Minibinder design against a Piromyces CAP-Gly domain protein

The target was a CAP-Gly domain-containing protein from Piromyces, and the sequence used may represent just one domain of it. The site was a surface of strands and adjoining loops, with hydrophobic, polar and charged side chains lying close together.

Target sequence: MASRKRLSSMSSTSSNNEEIPINSIVKVKSTGLEGILLYAGKTDFKDGIWYGIRLFNEGQGKNNGSVNGVYYFDCPPNSGVFVLRKNIELIEAYNPAPVVNQFTPPQSPYGIT

The starting design was an 80-residue minibinder with three helices: SARFQFLQGVAERVKGKNIDELKENTSKPKSEFGPILLEKVRSILSKEFGITEEKDVQTVHQALLIAWYLLKKKAEAAAQ

The two are predicted to dock like this:
Amino acid sequence: MASRKRLSSMSSTSSNNEEIPINSIVKVKSTGLEGILLYAGKTDFKDGIWYGIRLFNEGQGKNNGSVNGVYYFDCPPNSGVFVLRKNIELIEAYNPAPVVNQFTPPQSPYGIT
Amino acid sequence: SARFQFLQGVAERVKGKNIDELKENTSKPKSEFGPILLEKVRSILSKEFGITEEKDVQTVHQALLIAWYLLKKKAEAAAQ
Repeated sequence: MASRKRLSSMSSTSSNNEEIPINSIVKVKSTGLEGILLYAGKTDFKDGIWYGIRLFNEGQGKNNGSVNGVYYFDCPPNSGVFVLRKNIELIEAYNPAPVVNQFTPPQSPYGIT
Repeated sequence: SARFQFLQGVAERVKGKNIDELKENTSKPKSEFGPILLEKVRSILSKEFGITEEKDVQTVHQALLIAWYLLKKKAEAAAQ
């Protein structure tokens, strides 16, 4: 029961595969079209890790974020595409560190805040 | 889906009423303005539309973020 494995992973930055954060702005290299990355993971339509992008200009994509009835992300009709990692250029990474008190209202022992 | 189409309509109304704020923030990077816009959208949806479900908030936020980014690209091109 090596739950220790989770603790070690916590400290070790499990590695470093150029992961692109969700909500990053990306470009599809093969078409030059730009959009927001909204999905990264396995899919039912093909093997491999696929990247779902909502293109900025509607109508230039292939899907609405679902393929063959399986939902992956939301976008307008004909505005989404799925591509492999090698076809993506990162334009601006989403940086999730806004400092606004992290949504933890002061940890008041009274519970009202 | 009908819910997504409804939310796209909400997003268009929010975008139109807040277009000047989007324009005023085109000099910021997405990493700074994206979270600010999310909280603005969350507040507007809650107060004006009664919408609080996080998936719905994210849907409207994405639409406004796209609108803002297109304005940002236009502003950058005009300044160069």

All structures and binding effects described here were computed, not measured, and may be mistaken. Each variant was compared with the parent sequence, meaning the best design up to that point.

Variant 1. The replacement p.Phe4Pro, in helix 1 of the binder, gave a poorer predicted binder. Phe4 had rested against the target loop formed by Asp74, Cys75 and Pro76, and with proline the model could not place the binder reliably. Proline lacks the broad aromatic face that covered this loop, and it has no backbone NH to donate within a helix. Either loss could have mattered, and the starting design remained the parent.

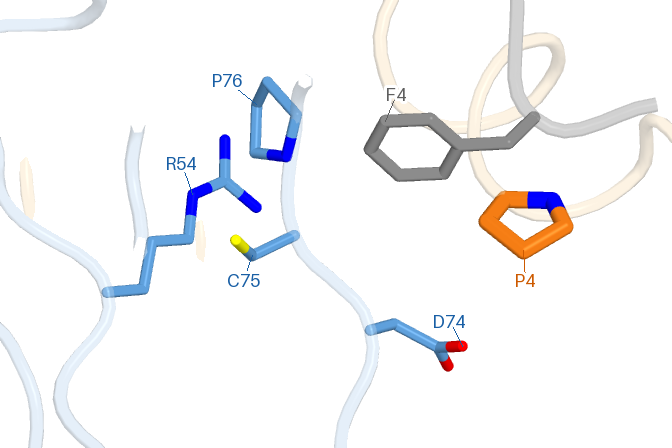
Binder p.Phe4Pro beside target Arg54, Asp74, Cys75 and Pro76, with the old side chain in gray, the new one in orange and the target's residues in blue. Only one of the repeated predictions is pictured each time, with dashes for its possible hydrogen bonds; the text counts only contacts that most of the models share.

Variant 2. With p.Tyr69Lys, in helix 3, predicted affinity fell. The binder's tyrosine had lain against target Ile25 and Phe56, whereas the lysine variant had no dependable bound arrangement. A flexible, charged side chain was probably a poor substitute for a flat ring on these hydrophobic residues, so Tyr69 stayed.

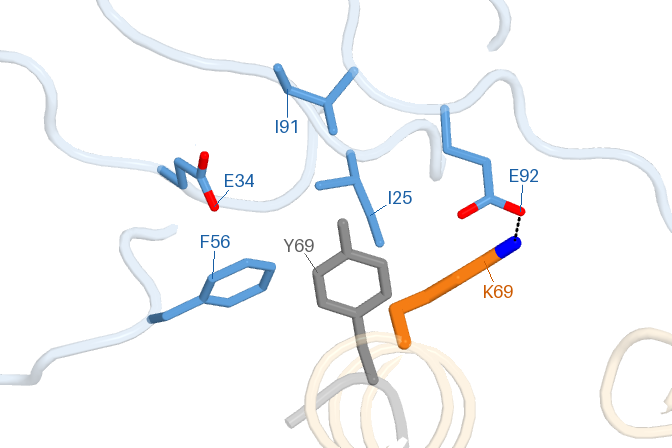
Binder p.Tyr69Lys with target Ile25, Glu34, Phe56, Ile91 and Glu92.

Variant 3. The helix 3 replacement p.Ile66Asp was predicted to diminish binding. Binder Ile66 had nestled among target Ile36, Arg54 and Phe56, and with aspartate the docking became uncertain. Although the arginine offered a possible charge partner, the other neighbours were nonpolar. The likely cost was shielding a carboxylate from water while giving up hydrophobic contact, and the replacement was dropped.

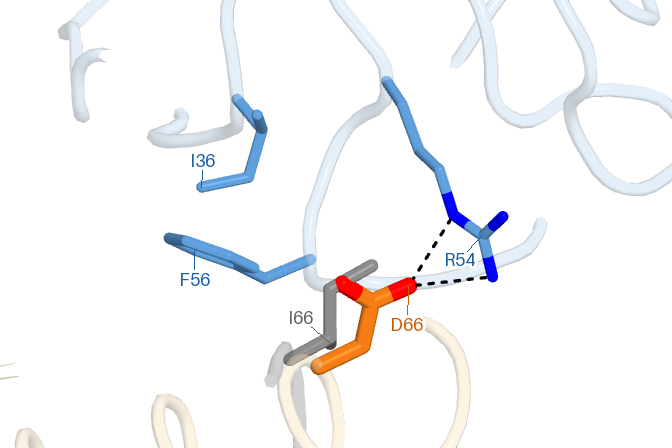
Binder p.Ile66Asp with target Ile36, Arg54 and Phe56.

Variant 4. Carrying p.Glu39Ile in helix 2, the binder was less likely to bind, by the model. Its glutamate had only grazed target Phe103. Isoleucine might seem a natural partner for an aromatic ring, but no trustworthy complex emerged. So marginal a contact did not explain the result, and the parent was kept.

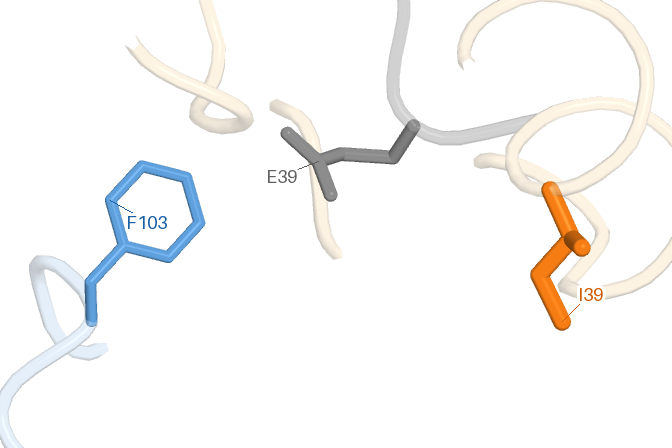
Binder p.Glu39Ile, overlaid on the parent's pose, with target Phe103.

Variant 5. Combining p.Phe4Pro with p.Tyr69Met lowered predicted affinity. The binder gave up both the ring on target Asp74, Cys75 and Pro76 and the ring on target Ile25 and Phe56, and its placement was left in doubt. Since Pro4 had already been unfavorable alone, this variant could not show whether methionine was acceptable at position 69. Neither replacement was retained.

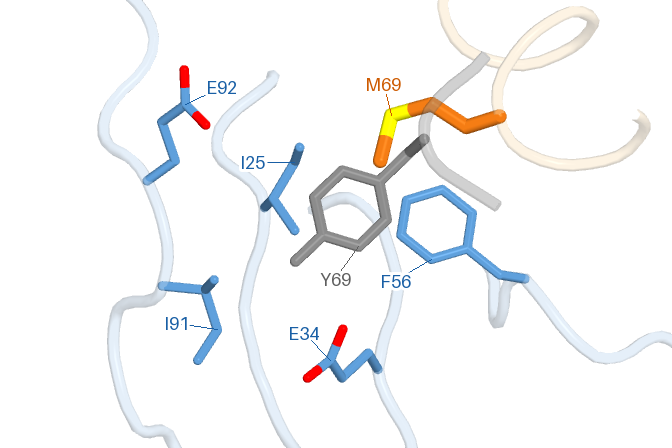
Binder p.Tyr69Met with target Ile25, Glu34, Phe56, Ile91 and Glu92.

Variant 6. The pair p.Phe4Ile and p.Glu39Arg made a poorer predicted binder. Isoleucine kept binder position 4 hydrophobic but offered less surface to the target's Asp74 to Pro76 loop, while arginine reversed the charge at a position that had scarcely reached target Phe103. The model settled on no convincing complex. Either change might have been responsible, and both were set aside.

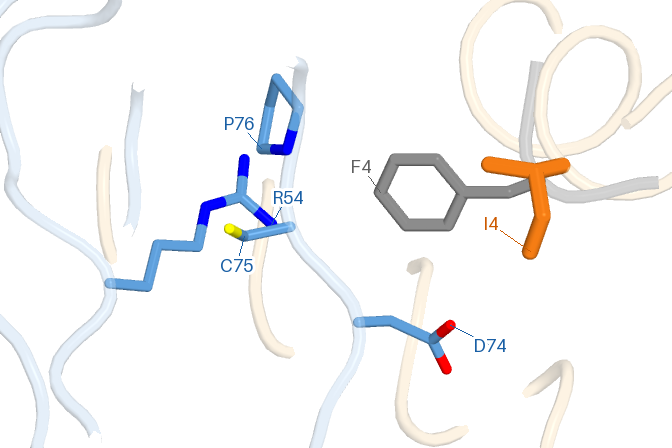
Binder p.Phe4Ile, overlaid on the parent's pose, with target Arg54, Asp74, Cys75 and Pro76.

Variant 7. Predicted affinity fell with p.Thr59Phe, in helix 3. The binder's threonine had made only glancing contact with target Asp74, and the phenylalanine variant could not be docked with confidence. A bulky nonpolar ring may have fitted badly beside the carboxylate, though the contacts gave little evidence for a cause. Thr59 was kept.

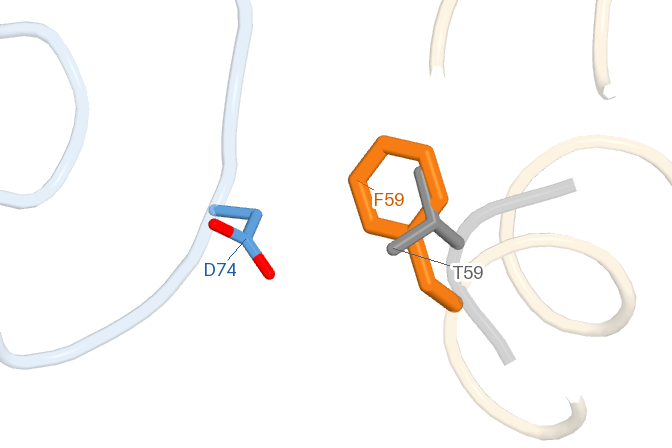
Binder p.Thr59Phe with target Asp74.

Variant 8. The replacement p.Tyr69Asn left the binder less likely to bind, by the model. The tyrosine's contact with target Ile25 and Phe56 gave way to an uncertain binding mode. Asparagine is neutral, so the similar result with lysine was probably not a matter of charge alone. Both outcomes suggested a need for a large, mostly nonpolar side chain here, and the parent was unchanged.

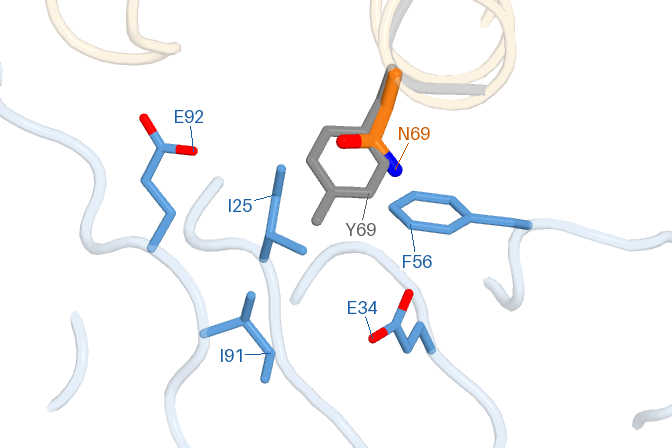
Binder p.Tyr69Asn, overlaid on the parent's pose, with target Ile25, Glu34, Phe56, Ile91 and Glu92.

Variant 9. In helix 3, p.Leu65Ile was predicted to boost binding greatly. The binder's leucine had hardly reached target Ile36, whereas isoleucine sat firmly against it. The two side chains have the same size and similar hydrophobicity, but isoleucine branches closer to the backbone. That shape apparently put nonpolar surface where the target could meet it. This variant became the parent sequence.

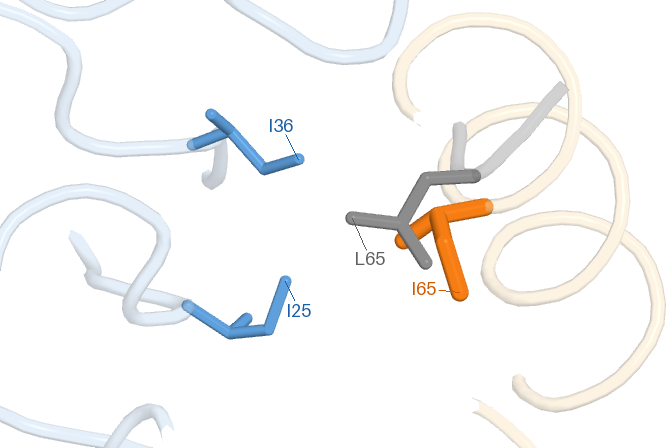
Binder p.Leu65Ile with target Ile25 and Ile36.

Variant 10. With p.Gln8Glu, in helix 1, predicted affinity was essentially unchanged. A hydrogen bond from binder Gln8 to target Arg54 became a salt bridge, but the new carboxylate also lay near target Glu58. Repulsion from that like charge may have offset the added attraction, which is a reason to inspect all the neighbours of a proposed ion pair. The parent kept Gln8.

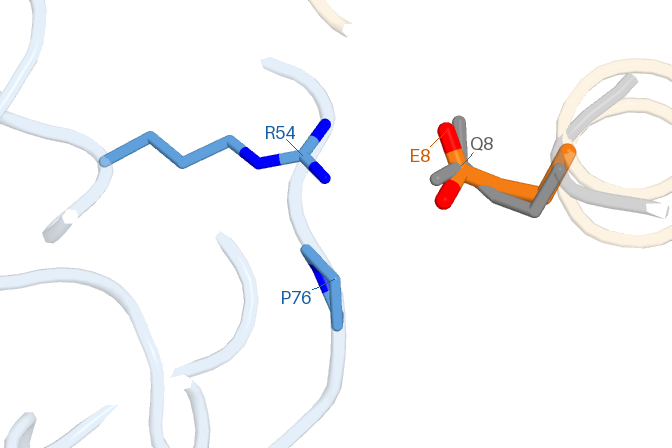
Binder p.Gln8Glu with target Arg54 and Pro76.

Variant 11. The helix 2 replacement p.Lys30Pro produced a much better predicted binder. The lysine had hydrogen-bonded to the backbone of target Asn23, lain against target Ile25 and Glu92, and bonded to Glu92 through its own backbone. Proline made neither hydrogen bond and instead rested on target Glu92 and Tyr94 as the binder shifted position. Target Tyr94 gained hydrogen bonds with the binder's Gly34 backbone and His61, and binder Lys55 bonded to target Tyr71, while binder Gln8 lost its bond to target Arg54. A nonpolar side chain against the Tyr94 ring plausibly favored this new seating. Pro30 joined Ile65 in the parent sequence.

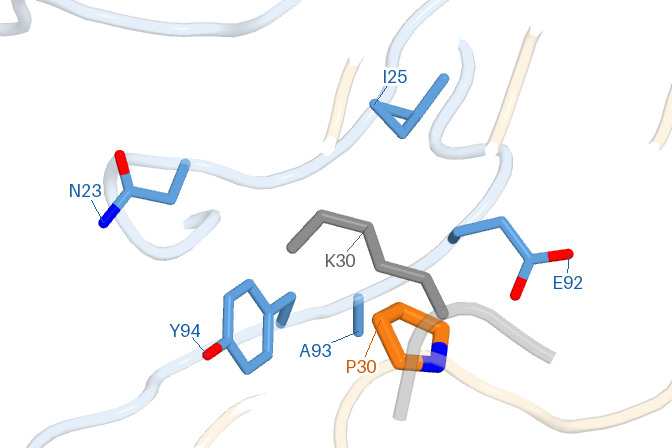
Binder p.Lys30Pro with target Asn23, Ile25, Glu92, Ala93 and Tyr94.

Variant 12. Predicted affinity fell sharply with p.Asn18Ile, in helix 1. Neither side chain at this position was in sustained contact with the target. Elsewhere, binder Ile65 gained contact with target Ile36, but the hydrogen bonds from binder Gly34 and His61 to target Tyr94 disappeared, as did that from binder Lys55 to target Tyr71. The effect was presumably indirect, perhaps through the binder's own fold, and Asn18 was retained.

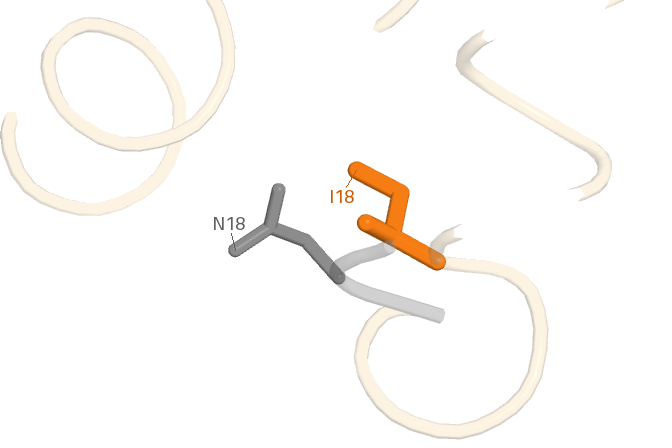
Binder p.Asn18Ile, with no target residue near enough to be drawn.

Variant 13. The replacement p.Glu54Asp, in helix 3, made the binder far less likely to bind, by the model. Its glutamate had no lasting target contact, yet shortening it by one methylene group left the complex poorly defined. The contacts did not account for this, although aspartate is generally less favorable within a helix than glutamate. The replacement was not adopted.

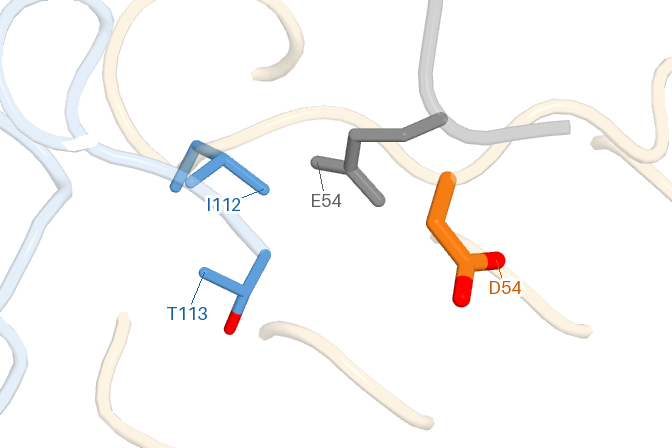
Binder p.Glu54Asp, overlaid on the parent's pose, with target Ile112 and Thr113.

Variant 14. Together, p.Phe4Glu and p.Gln58Tyr were predicted to diminish binding severely. At binder position 4, the ring that had covered target Asp74, Cys75 and Pro76 became a negative charge close to Asp74. At position 58 in helix 3, a faint contact with target Asn23 gave way to tyrosine lying on target Pro96. The binder moved, its Lys55 lost both the hydrogen bond to target Tyr71 and a salt bridge to target Asp74, and its Lys72 lost a salt bridge to target Glu92. Charge repulsion and loss of the Phe4 ring were plausible causes, but the two replacements were not separated. Both were discarded.

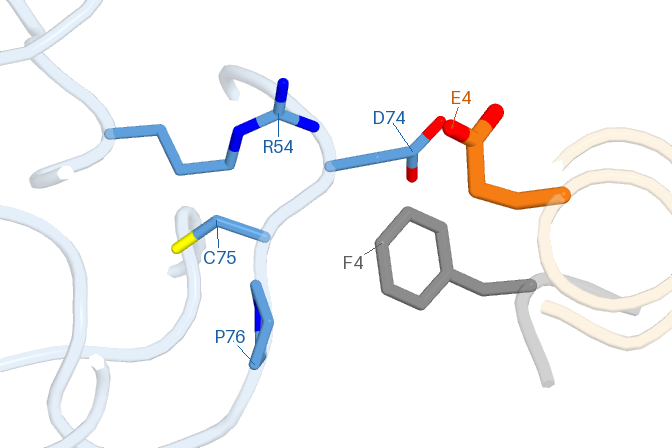
Binder p.Phe4Glu with target Arg54, Asp74, Cys75 and Pro76.

Variant 15. Pairing p.Arg42Gly with p.Ile66Val gave a much poorer predicted binder. Binder Arg42, in helix 2, had made no persistent target contact, while binder Ile66 had filled the space by target Ile36, Arg54 and Phe56. No reliable pose was found for the variant. Glycine could have loosened the helix, or the smaller valine could have left the hydrophobic patch underfilled. The parent stood.

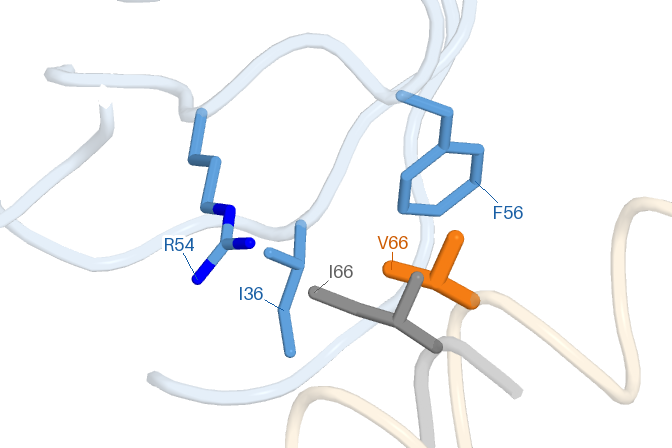
Binder p.Ile66Val, overlaid on the parent's pose, with target Ile36, Arg54 and Phe56.

Variant 16. With p.Pro30Leu and p.Ile66Met together, predicted affinity rose. Binder Leu30 kept proline's contacts with target Glu92 and Tyr94 and restored the backbone hydrogen bond to Glu92, consistent with the return of a backbone NH. Binder Met66 met the same target residues as isoleucine had, Ile36, Arg54 and Phe56, with a longer and more flexible chain. Binder Ser31 gained hydrogen bonds to the backbone of target Ala93, and binder Gln8 again bonded to target Arg54. In exchange, binder Gly34 and His61 lost their bonds to target Tyr94, and binder Trp68 left target Glu92. The gain could not be assigned to either replacement alone, and both entered the parent sequence.

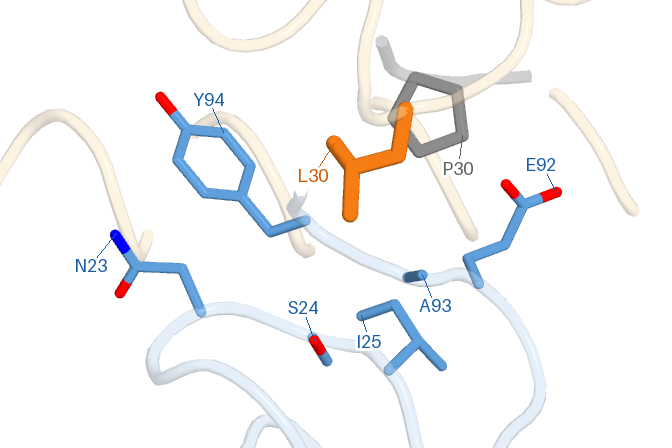
Binder p.Pro30Leu with target Asn23, Ser24, Ile25, Glu92, Ala93 and Tyr94.

Variant 17. The helix 3 replacement p.His61Ser made little difference to predicted binding. The binder's histidine had leaned on target Tyr94, and serine made no regular contact. Binder Leu30 gained contact with target Ala93 and binder Gln58 bonded to target Asn23, while binder Ser31 lost hydrogen bonds to the backbone of target Ala93 and Asn95, and binder Pro35 left target Pro96. These exchanges may have balanced out, suggesting that the histidine was dispensable. With no gain, the parent kept it.

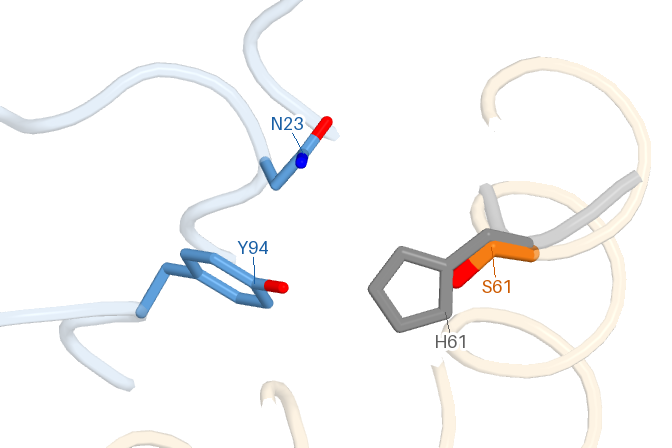
Binder p.His61Ser with target Asn23 and Tyr94.

Variant 18. With p.Leu70Gln, in helix 3, the binder was about as likely to bind, by the model. Glutamine lay on target Phe56 as leucine had, probably because its methylene groups could meet the ring while its amide stayed in water. Binder Leu30 gained contact with target Ala93 and binder His61 bonded to target Tyr94, while the Ser31 and Pro35 contacts lost in variant 17 were lost again. The parent retained Leu70.

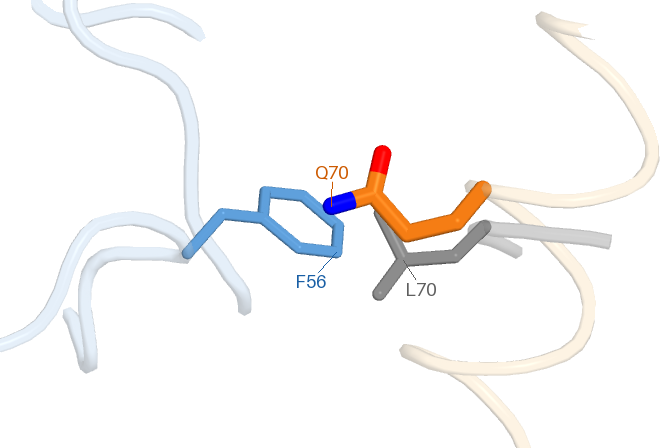
Binder p.Leu70Gln with target Phe56.

Variant 19. The replacement p.Leu30Ala was predicted to diminish binding. Alanine preserved the backbone hydrogen bond and the packing with target Glu92 but no longer reached target Tyr94. Binder Ser31 also lost hydrogen bonds to the backbone of target Ala93 and Asn95, and binder Tyr69 lost one to target Glu34. Taken with the lysine and proline results, this suggested that side-chain contact with Tyr94 was the useful feature at position 30 and that the backbone bond alone was insufficient. Leu30 was kept.

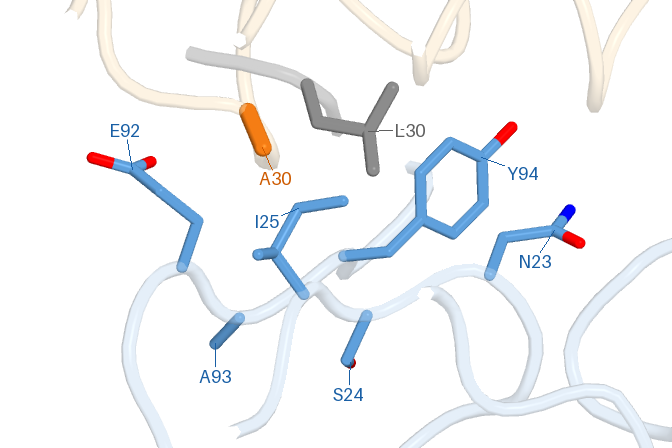
Binder p.Leu30Ala with target Asn23, Ser24, Ile25, Glu92, Ala93 and Tyr94.

The best design overall was variant 16, which differed from the start by p.Lys30Leu, p.Leu65Ile and p.Ile66Met. It was a far better predicted binder than the starting design, and its interface was modelled with confidence.

Final sequence: SARFQFLQGVAERVKGKNIDELKENTSKPLSEFGPILLEKVRSILSKEFGITEEKDVQTVHQALIMAWYLLKKKAEAAAQ

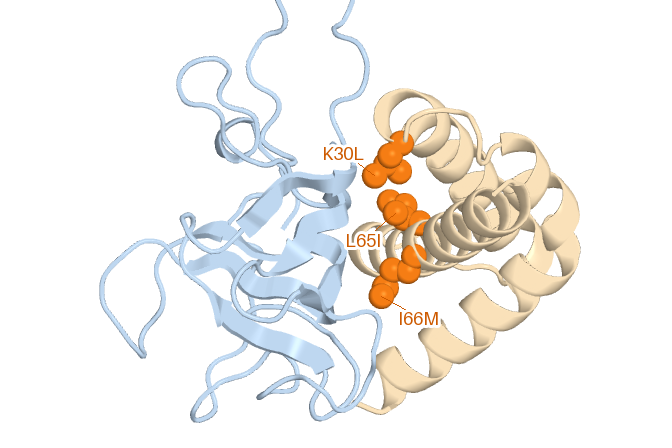
The whole final complex, with the target in pale blue, the binder in pale orange and the side chains that differ from the start as orange spheres.

The predictions favored a hydrophobic face on binder helix 3 covering target Ile25, Ile36 and Phe56. This meant isoleucine over leucine at position 65, a sizeable nonpolar residue such as methionine or isoleucine at 66, and tyrosine at 69, which also hydrogen-bonded to target Glu34. On either side, they favored Phe4 against the target's Asp74 to Pro76 loop and a nonpolar residue at binder position 30 able to reach target Tyr94, with binder Ser31 and Pro35 extending the contact as far as target Pro96.

Polar contacts completed the modelled interface. Binder Gln8 bonded to target Arg54 and binder Gln62 to target Asn23, while binder Lys55, Lys72 and Lys73 paired with target Asp74, Glu92 and Glu34, respectively. Of these binder residues only Gln8 was varied, and glutamate served about as well. Binder positions 61 and 70 also tolerated the polar replacements tried.

The predictions argued against proline at binder position 4, aspartate at 66, lysine or asparagine at 69 and alanine at 30, and less conclusively against an acidic side chain next to target Asp74. They also disfavored Ile39, Phe59, Ile18 and Asp54 in the binder, so a position with little or no target contact was not necessarily free to change.